Q: The target is an SCO4402 family protein from Paracidovorax avenae.

Target sequence: MSERIFKYPFLRRELLMCVQALSDKDYQREAWVNRKFPPGIEWDSLSVAVNFLFNDSGLSDDPAGAVGLFLLENEMDGIIEIMRRMDIIFEKYGDHCSDLDYISRPEWNDVIMSAKSLLALMVENNEKYKFDPSRVD

Starting binder: MRRRRYPANDPRAIILPAFRLVAEYARRGMPPDLLEEILETLEEFREKDPEAYEEALEEFREQYLR

Folding the sequences together gives this model.
Amino acid sequence: MSERIFKYPFLRRELLMCVQALSDKDYQREAWVNRKFPPGIEWDSLSVAVNFLFNDSGLSDDPAGAVGLFLLENEMDGIIEIMRRMDIIFEKYGDHCSDLDYISRPEWNDVIMSAKSLLALMVENNEKYKFDPSRVD
Amino acid sequence: MRRRRYPANDPRAIILPAFRLVAEYARRGMPPDLLEEILETLEEFREKDPEAYEEALEEFREQYLR
């Protein structure tokens, strides 16, 4: 009957891309600040991850609702922690700083470390459940 | 300003990010089969829940397309 672990694989792929970007300070510096994008990406910024996590997907209010759609239950704590740490920065410095300003703050290292931890878990889960992020289905 | 946030399993919390991804497709270098899946998902919602589809589309237009 159900052949897919995630009901909406495209959202899983977008979440993975957001978490991967948040986990990689060199990428943030090169893409978000220096506008030097890797092959296959013409544009990216912190706002892409913020829009997906906080504005579009409902993850900030109800991450449990995403379980089975594009998240696994054991990934919820990691999503919550990343967003909590980002909120600390937005509350302290405001919502209107440049990407360079945000990634230069000392608190941003906590966001990166949480994103690295979640990414490792998501990659392990993708392998365990045979989800290929390079394929939509 | 007083926009309600949708639970993550609400159709509009699926449709809204789908619209944003389609709108950003060329900028982000999305593979064609990914775009096709997103469009199929949007059409399923348009057929099965047109009210949620139209609400999410209107919210997307107000916030993204300027």

All structures and binding outcomes here are predictions from modelled complexes, not measurements.

Suppose the binder carries A18->V and L21->T. Does it become a poorer binder?

A: Yes, a far poorer one in the prediction. Before the edits, both first-helix residues lie against target F10, and L21 also meets target E14. The variant has no reliable pose. Two beta-branched side chains may strain the helix or fit F10 badly, but their effects can't be separated.

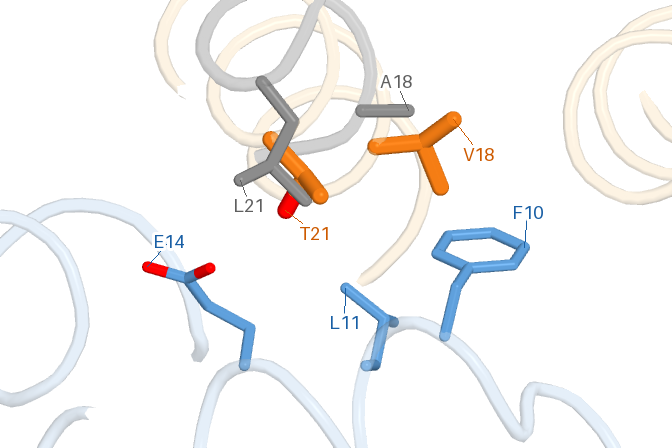
A18->V and L21->T near target F10, L11 and E14, with old side chains gray, new ones orange and target residues blue. Each close-up shows one of several predicted models, with close polar atoms joined by dashes; a bond that most other predictions lack is treated as absent in the text.

Q: If you try I14->A, what do you anticipate for binding?

A: A steep predicted decline. Binder I14, in the first helix, nestles against target Y8 and L11. With alanine, the complex cannot be modelled confidently, which suggests that this hydrophobic patch needs more than a methyl group to cover it.

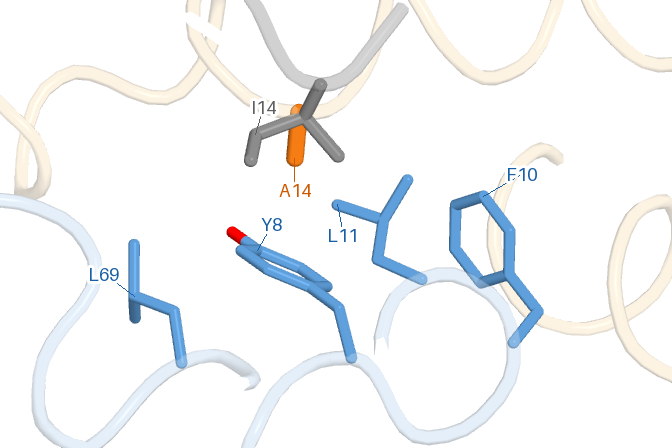
I14->A beside target Y8, F10, L11 and L69.

Q: Is P17->R an upgrade over the running best?

A: No, it's a predicted downgrade. Binder P17, also in the first helix, rests on target L11, F52 and D56. Arginine hydrogen-bonds to the backbone of target D56 and S57 but gives up F52, and the binder's opening loop loses contacts. A long, charged side chain probably suits this partly hydrophobic spot less well.

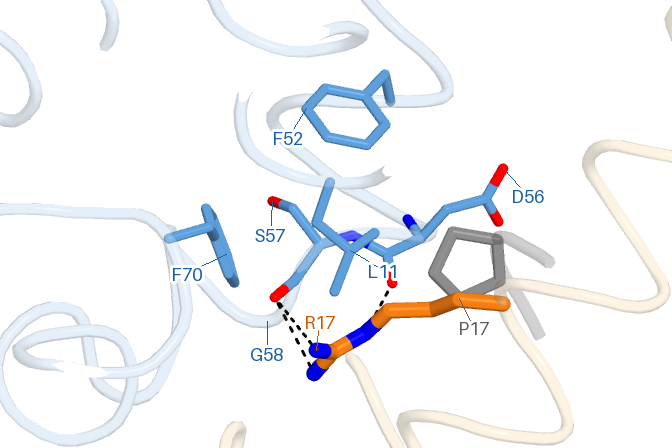
P17->R among target L11, F52, D56 and S57.

Q: Suppose R5->H is present. Does binding weaken?

A: No, it's predicted to be about as good as before. In the opening loop, binder R5 forms a salt bridge with target D61, which histidine only grazes. That bridge seems to add little, and the starting design remains the running best.

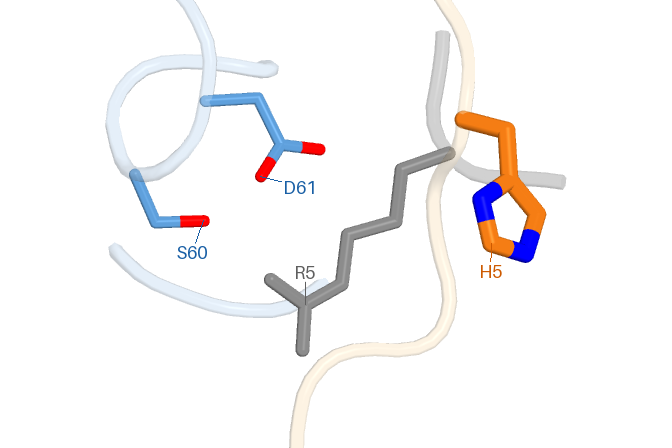
R5->H near target S60 and D61.

Q: What would you expect from Q63->R?

A: A large predicted improvement, and the edit is carried forward. Binder Q63, in the third helix, has no lasting target contact. Arginine reaches a salt bridge with target D56 and a hydrogen bond to the backbone of target N55, while neighbouring binder Y64 meets target N51. Its length and positive charge apparently bring this helix into the interface.

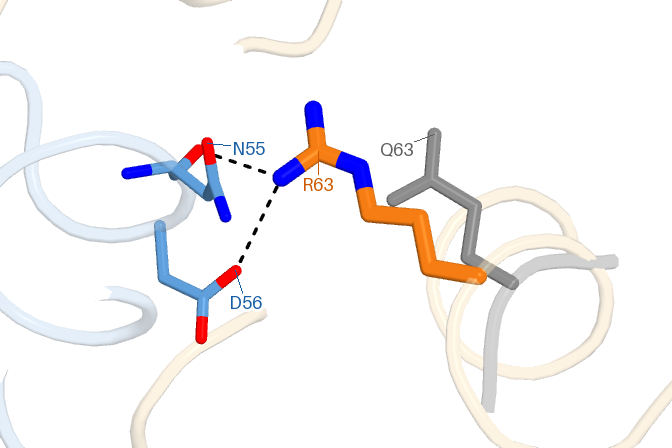
Q63->R with target N55 and D56.

Q: Does P7->G improve on the running best?

A: No, it's a severe downgrade in the model. Either residue only brushes target G58 and D62 from the opening loop. With glycine, however, binder R5 loses its salt bridge and binder A8 loses its backbone hydrogen bond to target D62. Proline's rigidity probably holds this loop in shape.

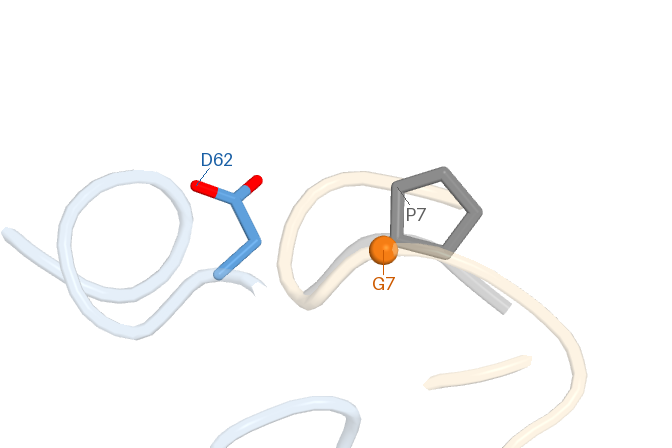
P7->G near target D62.

Q: Suppose the binder has A8->I. Is it a poorer binder?

A: Yes, much poorer by prediction. Binder A8 tucks against target G58, D62, G65 and A66. Isoleucine keeps only a contact with D62, without the backbone hydrogen bond, and binder N9 leaves G65. The loop likely needs a small side chain to sit this close.

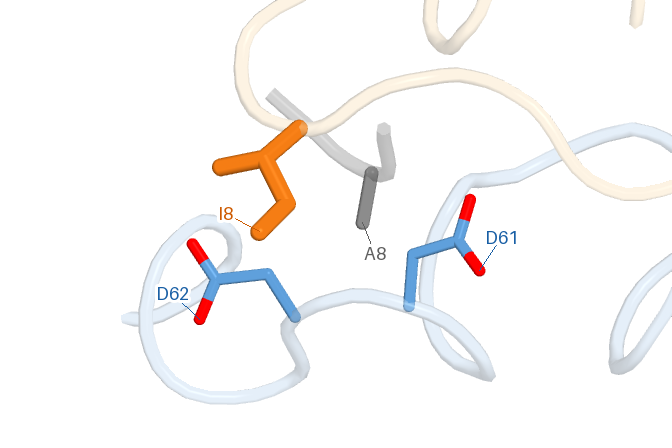
A8->I near target D61 and D62, with the old binder laid onto the new pose.

Q: If you try G29->Q, how should binding respond?

A: With a predicted decline. Binder G29, in the loop after the first helix, makes a backbone-to-backbone hydrogen bond with target G40. Glutamine still bonds to that backbone and adds contact with G40 and target E42, but the binder's opening loop loses contacts. The turn may prefer glycine's backbone freedom.

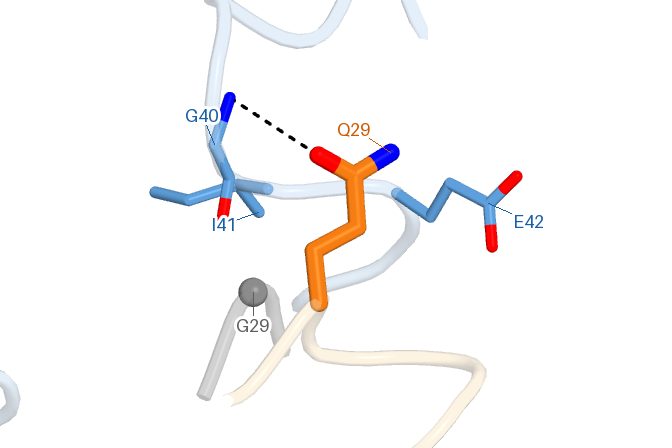
G29->Q beside target G40, I41 and E42.

Q: Is P17->A together with D33->R an upgrade?

A: No, the model makes it a downgrade. Alanine loses proline's contact with target F52 and only skims L11 and D56. In the second helix, binder D33 leans on target V136, whereas arginine just grazes target R135 and D137. Both positions lose contact, so either could be responsible.

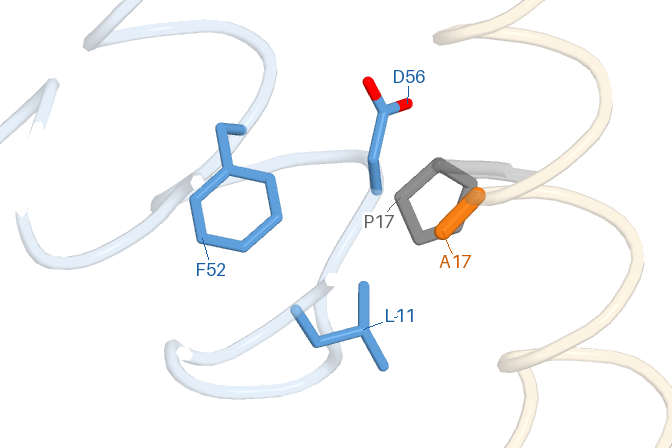
P17->A near target L11, F52 and D56.

Q: Suppose N9->D is present. Does the binder get worse?

A: No, predicted binding is about the same, and the edit isn't kept. Both side chains touch target G65 from the opening loop. Aspartate puts a negative charge near target D62, but any repulsion seems to cost little.

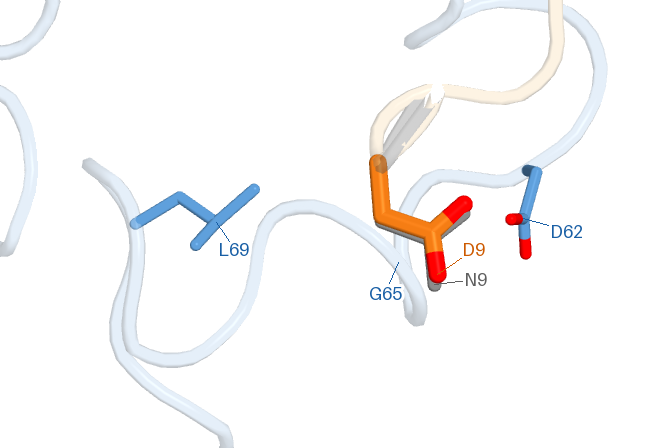
N9->D near target D62, G65 and L69.

Q: What outcome do you anticipate for L34->W?

A: A predicted improvement, so it joins Q63->R in the running best. Binder L34, in the second helix, contacts target F10, R13 and V136. Tryptophan gives up F10, keeps the other two and reaches target S134. Its broad ring, which can also donate a hydrogen bond, plausibly covers this partly polar surface better.

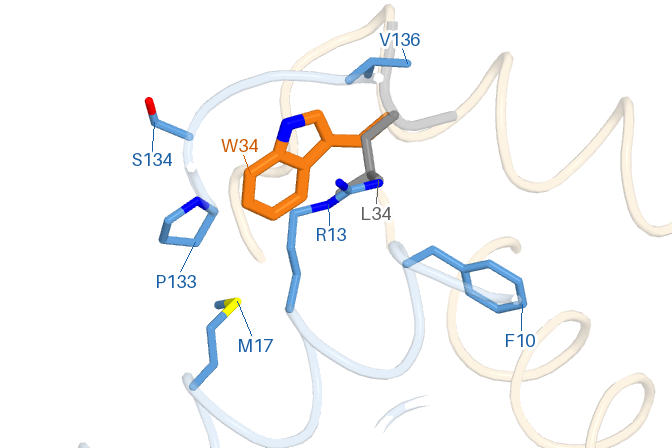
L34->W among target F10, R13, M17, S134 and V136.

Q: Is P17->A with R20->H an upgrade over the running best?

A: Yes, it's a predicted upgrade, and both edits stay. Alanine drops target L11 and F52 but keeps D56. One helical turn along, binder R20 by now rests only on target N51; histidine keeps that contact and hydrogen-bonds to D56. Binder R28 also takes over contacts with target E42 and W43. Histidine's bond may help, and losing proline may relax the helix, but neither edit is isolated.

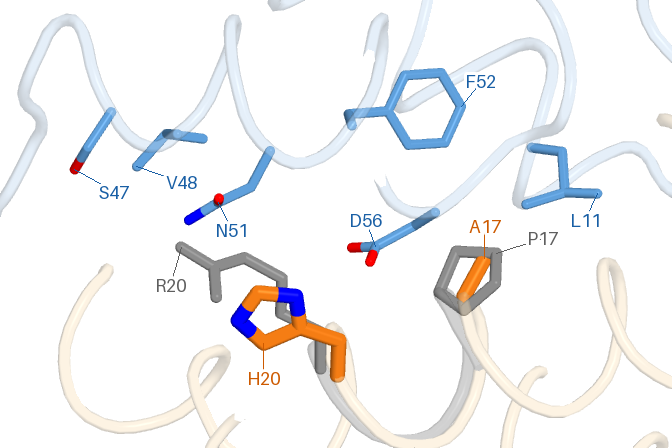
P17->A and R20->H near target L11, N51, F52 and D56.

Q: Suppose I14->Y and L16->T are added. Does binding suffer?

A: Yes, heavily, according to the prediction. Tyrosine keeps isoleucine's partners, target Y8 and L11, and adds target L69 and F70. Threonine loses leucine's faint contact with target N55 and D56. Meanwhile binder A8, N9 and H20 each lose a contact. The larger ring may push its neighbours away, though threonine could also weaken the helix.

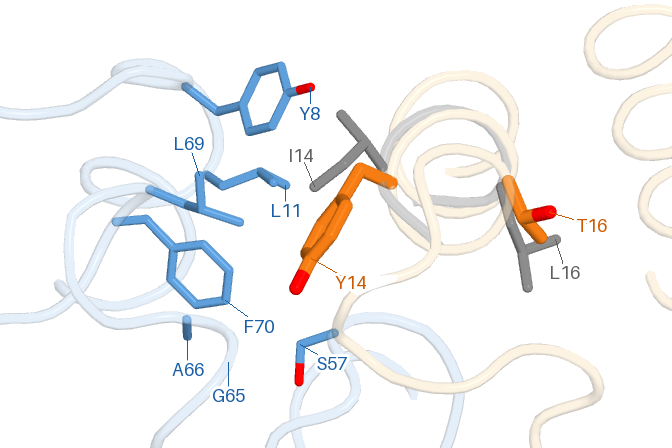
I14->Y and L16->T near target Y8, L11, S57, L69 and F70.

Q: If you try H20->G, what happens to binding?

A: The model shows a sharp decline. Glycine loses histidine's contact with target N51 and its hydrogen bond to target D56, and binder Y64 no longer rests on D56. The missing side chain probably matters, and glycine may also loosen the helix.

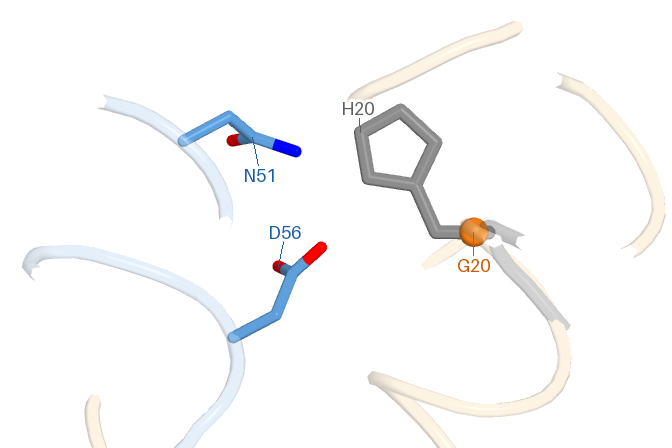
H20->G beside target N51 and D56.

Q: Would A18->G be an upgrade?

A: No, it's a sideways move in the prediction and isn't kept. Binder A18 sits against target F10, which glycine scarcely reaches. The methyl group appears dispensable, perhaps because binder L21, I38 and T41 also cover that ring.

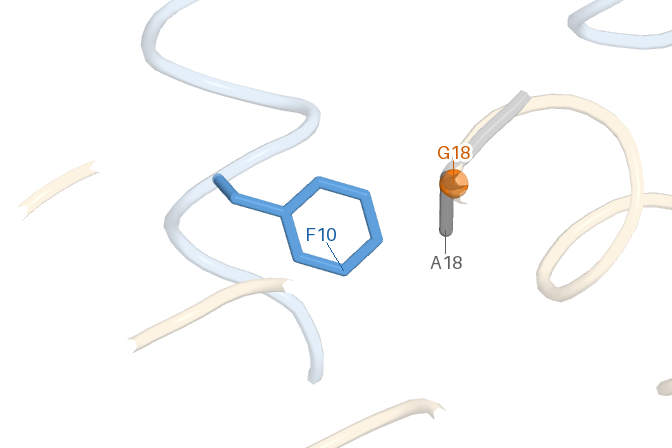
A18->G beside target F10.

Q: Suppose the binder carries M30->F. Is it a poorer binder?

A: No, it's expected to bind about as well, so methionine stays. From the loop between the first two helices, binder M30 touches target M17. Phenylalanine makes only glancing contact with M17 and target E14, so its ring seems to find little to grip.

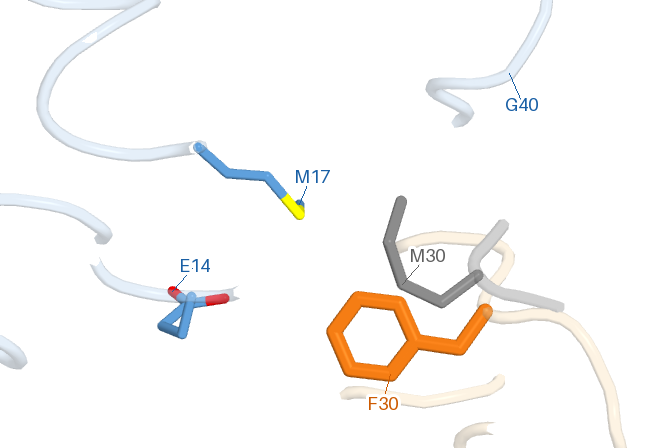
M30->F near target E14, M17 and G40.

Q: What do you anticipate from N9->D with A13->S?

A: Essentially no predicted change, and neither edit is kept. Aspartate again touches target G65, close to the like charge of D62. Binder A13 only brushes target D56 and S57, while serine hydrogen-bonds to their backbone. Since N9->D alone is also neutral, those bonds seem to add little, perhaps because they merely replace bonds to water.

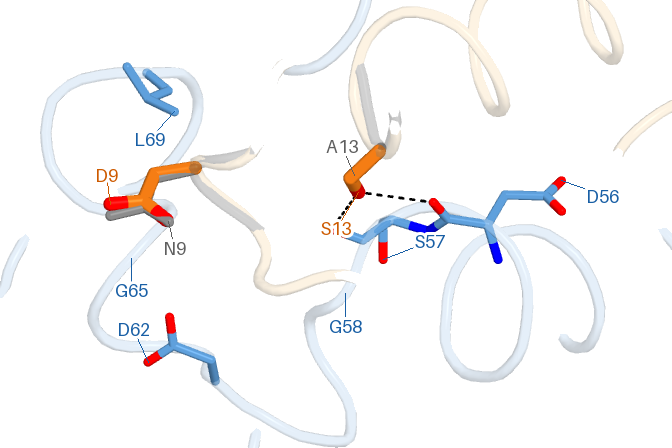
N9->D and A13->S near target D56, S57, D62 and G65.

Q: Which design comes out best overall?

A: The one with P17->A, R20->H, L34->W and Q63->R. It has a confidently modelled interface and is predicted to bind far better than the start.

Final binder: MRRRRYPANDPRAIILAAFHLVAEYARRGMPPDWLEEILETLEEFREKDPEAYEEALEEFRERYLR

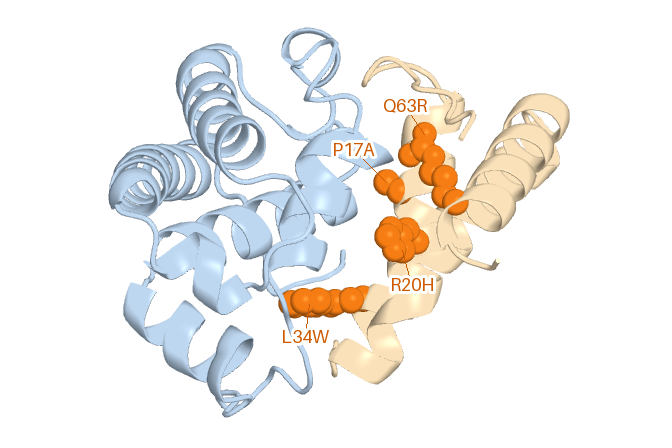
The final complex, with the target pale blue, the binder pale orange and the changed side chains as orange spheres.

Q: What does this target want from a binder?

A: The predictions favor a hydrophobic cover over target Y8, F10 and L11, supplied by binder I14, L21, I38 and F45, along with T41. Beside it, they favor a broad tryptophan at binder position 34, against target R13, M17, S134 and V136.

Around target N51, N55 and D56, they favor polar partners: a long, positive arginine at binder position 63, and histidine at 20 paired with alanine at 17, with Y64 also bonding to D56. The binder's loops fare best with rigid P7, small A8 and flexible G29, while its R28 bridges to target E14.

The predictions argue against shrinking binder I14 or H20, enlarging A8, putting glycine at 7 or placing arginine at 17. They also disfavor the pairs A18->V with L21->T, I14->Y with L16->T, and P17->A with D33->R. The single edits tried at binder positions 5, 9, 18 and 30 change little, and extra contacts alone don't guarantee better predicted binding.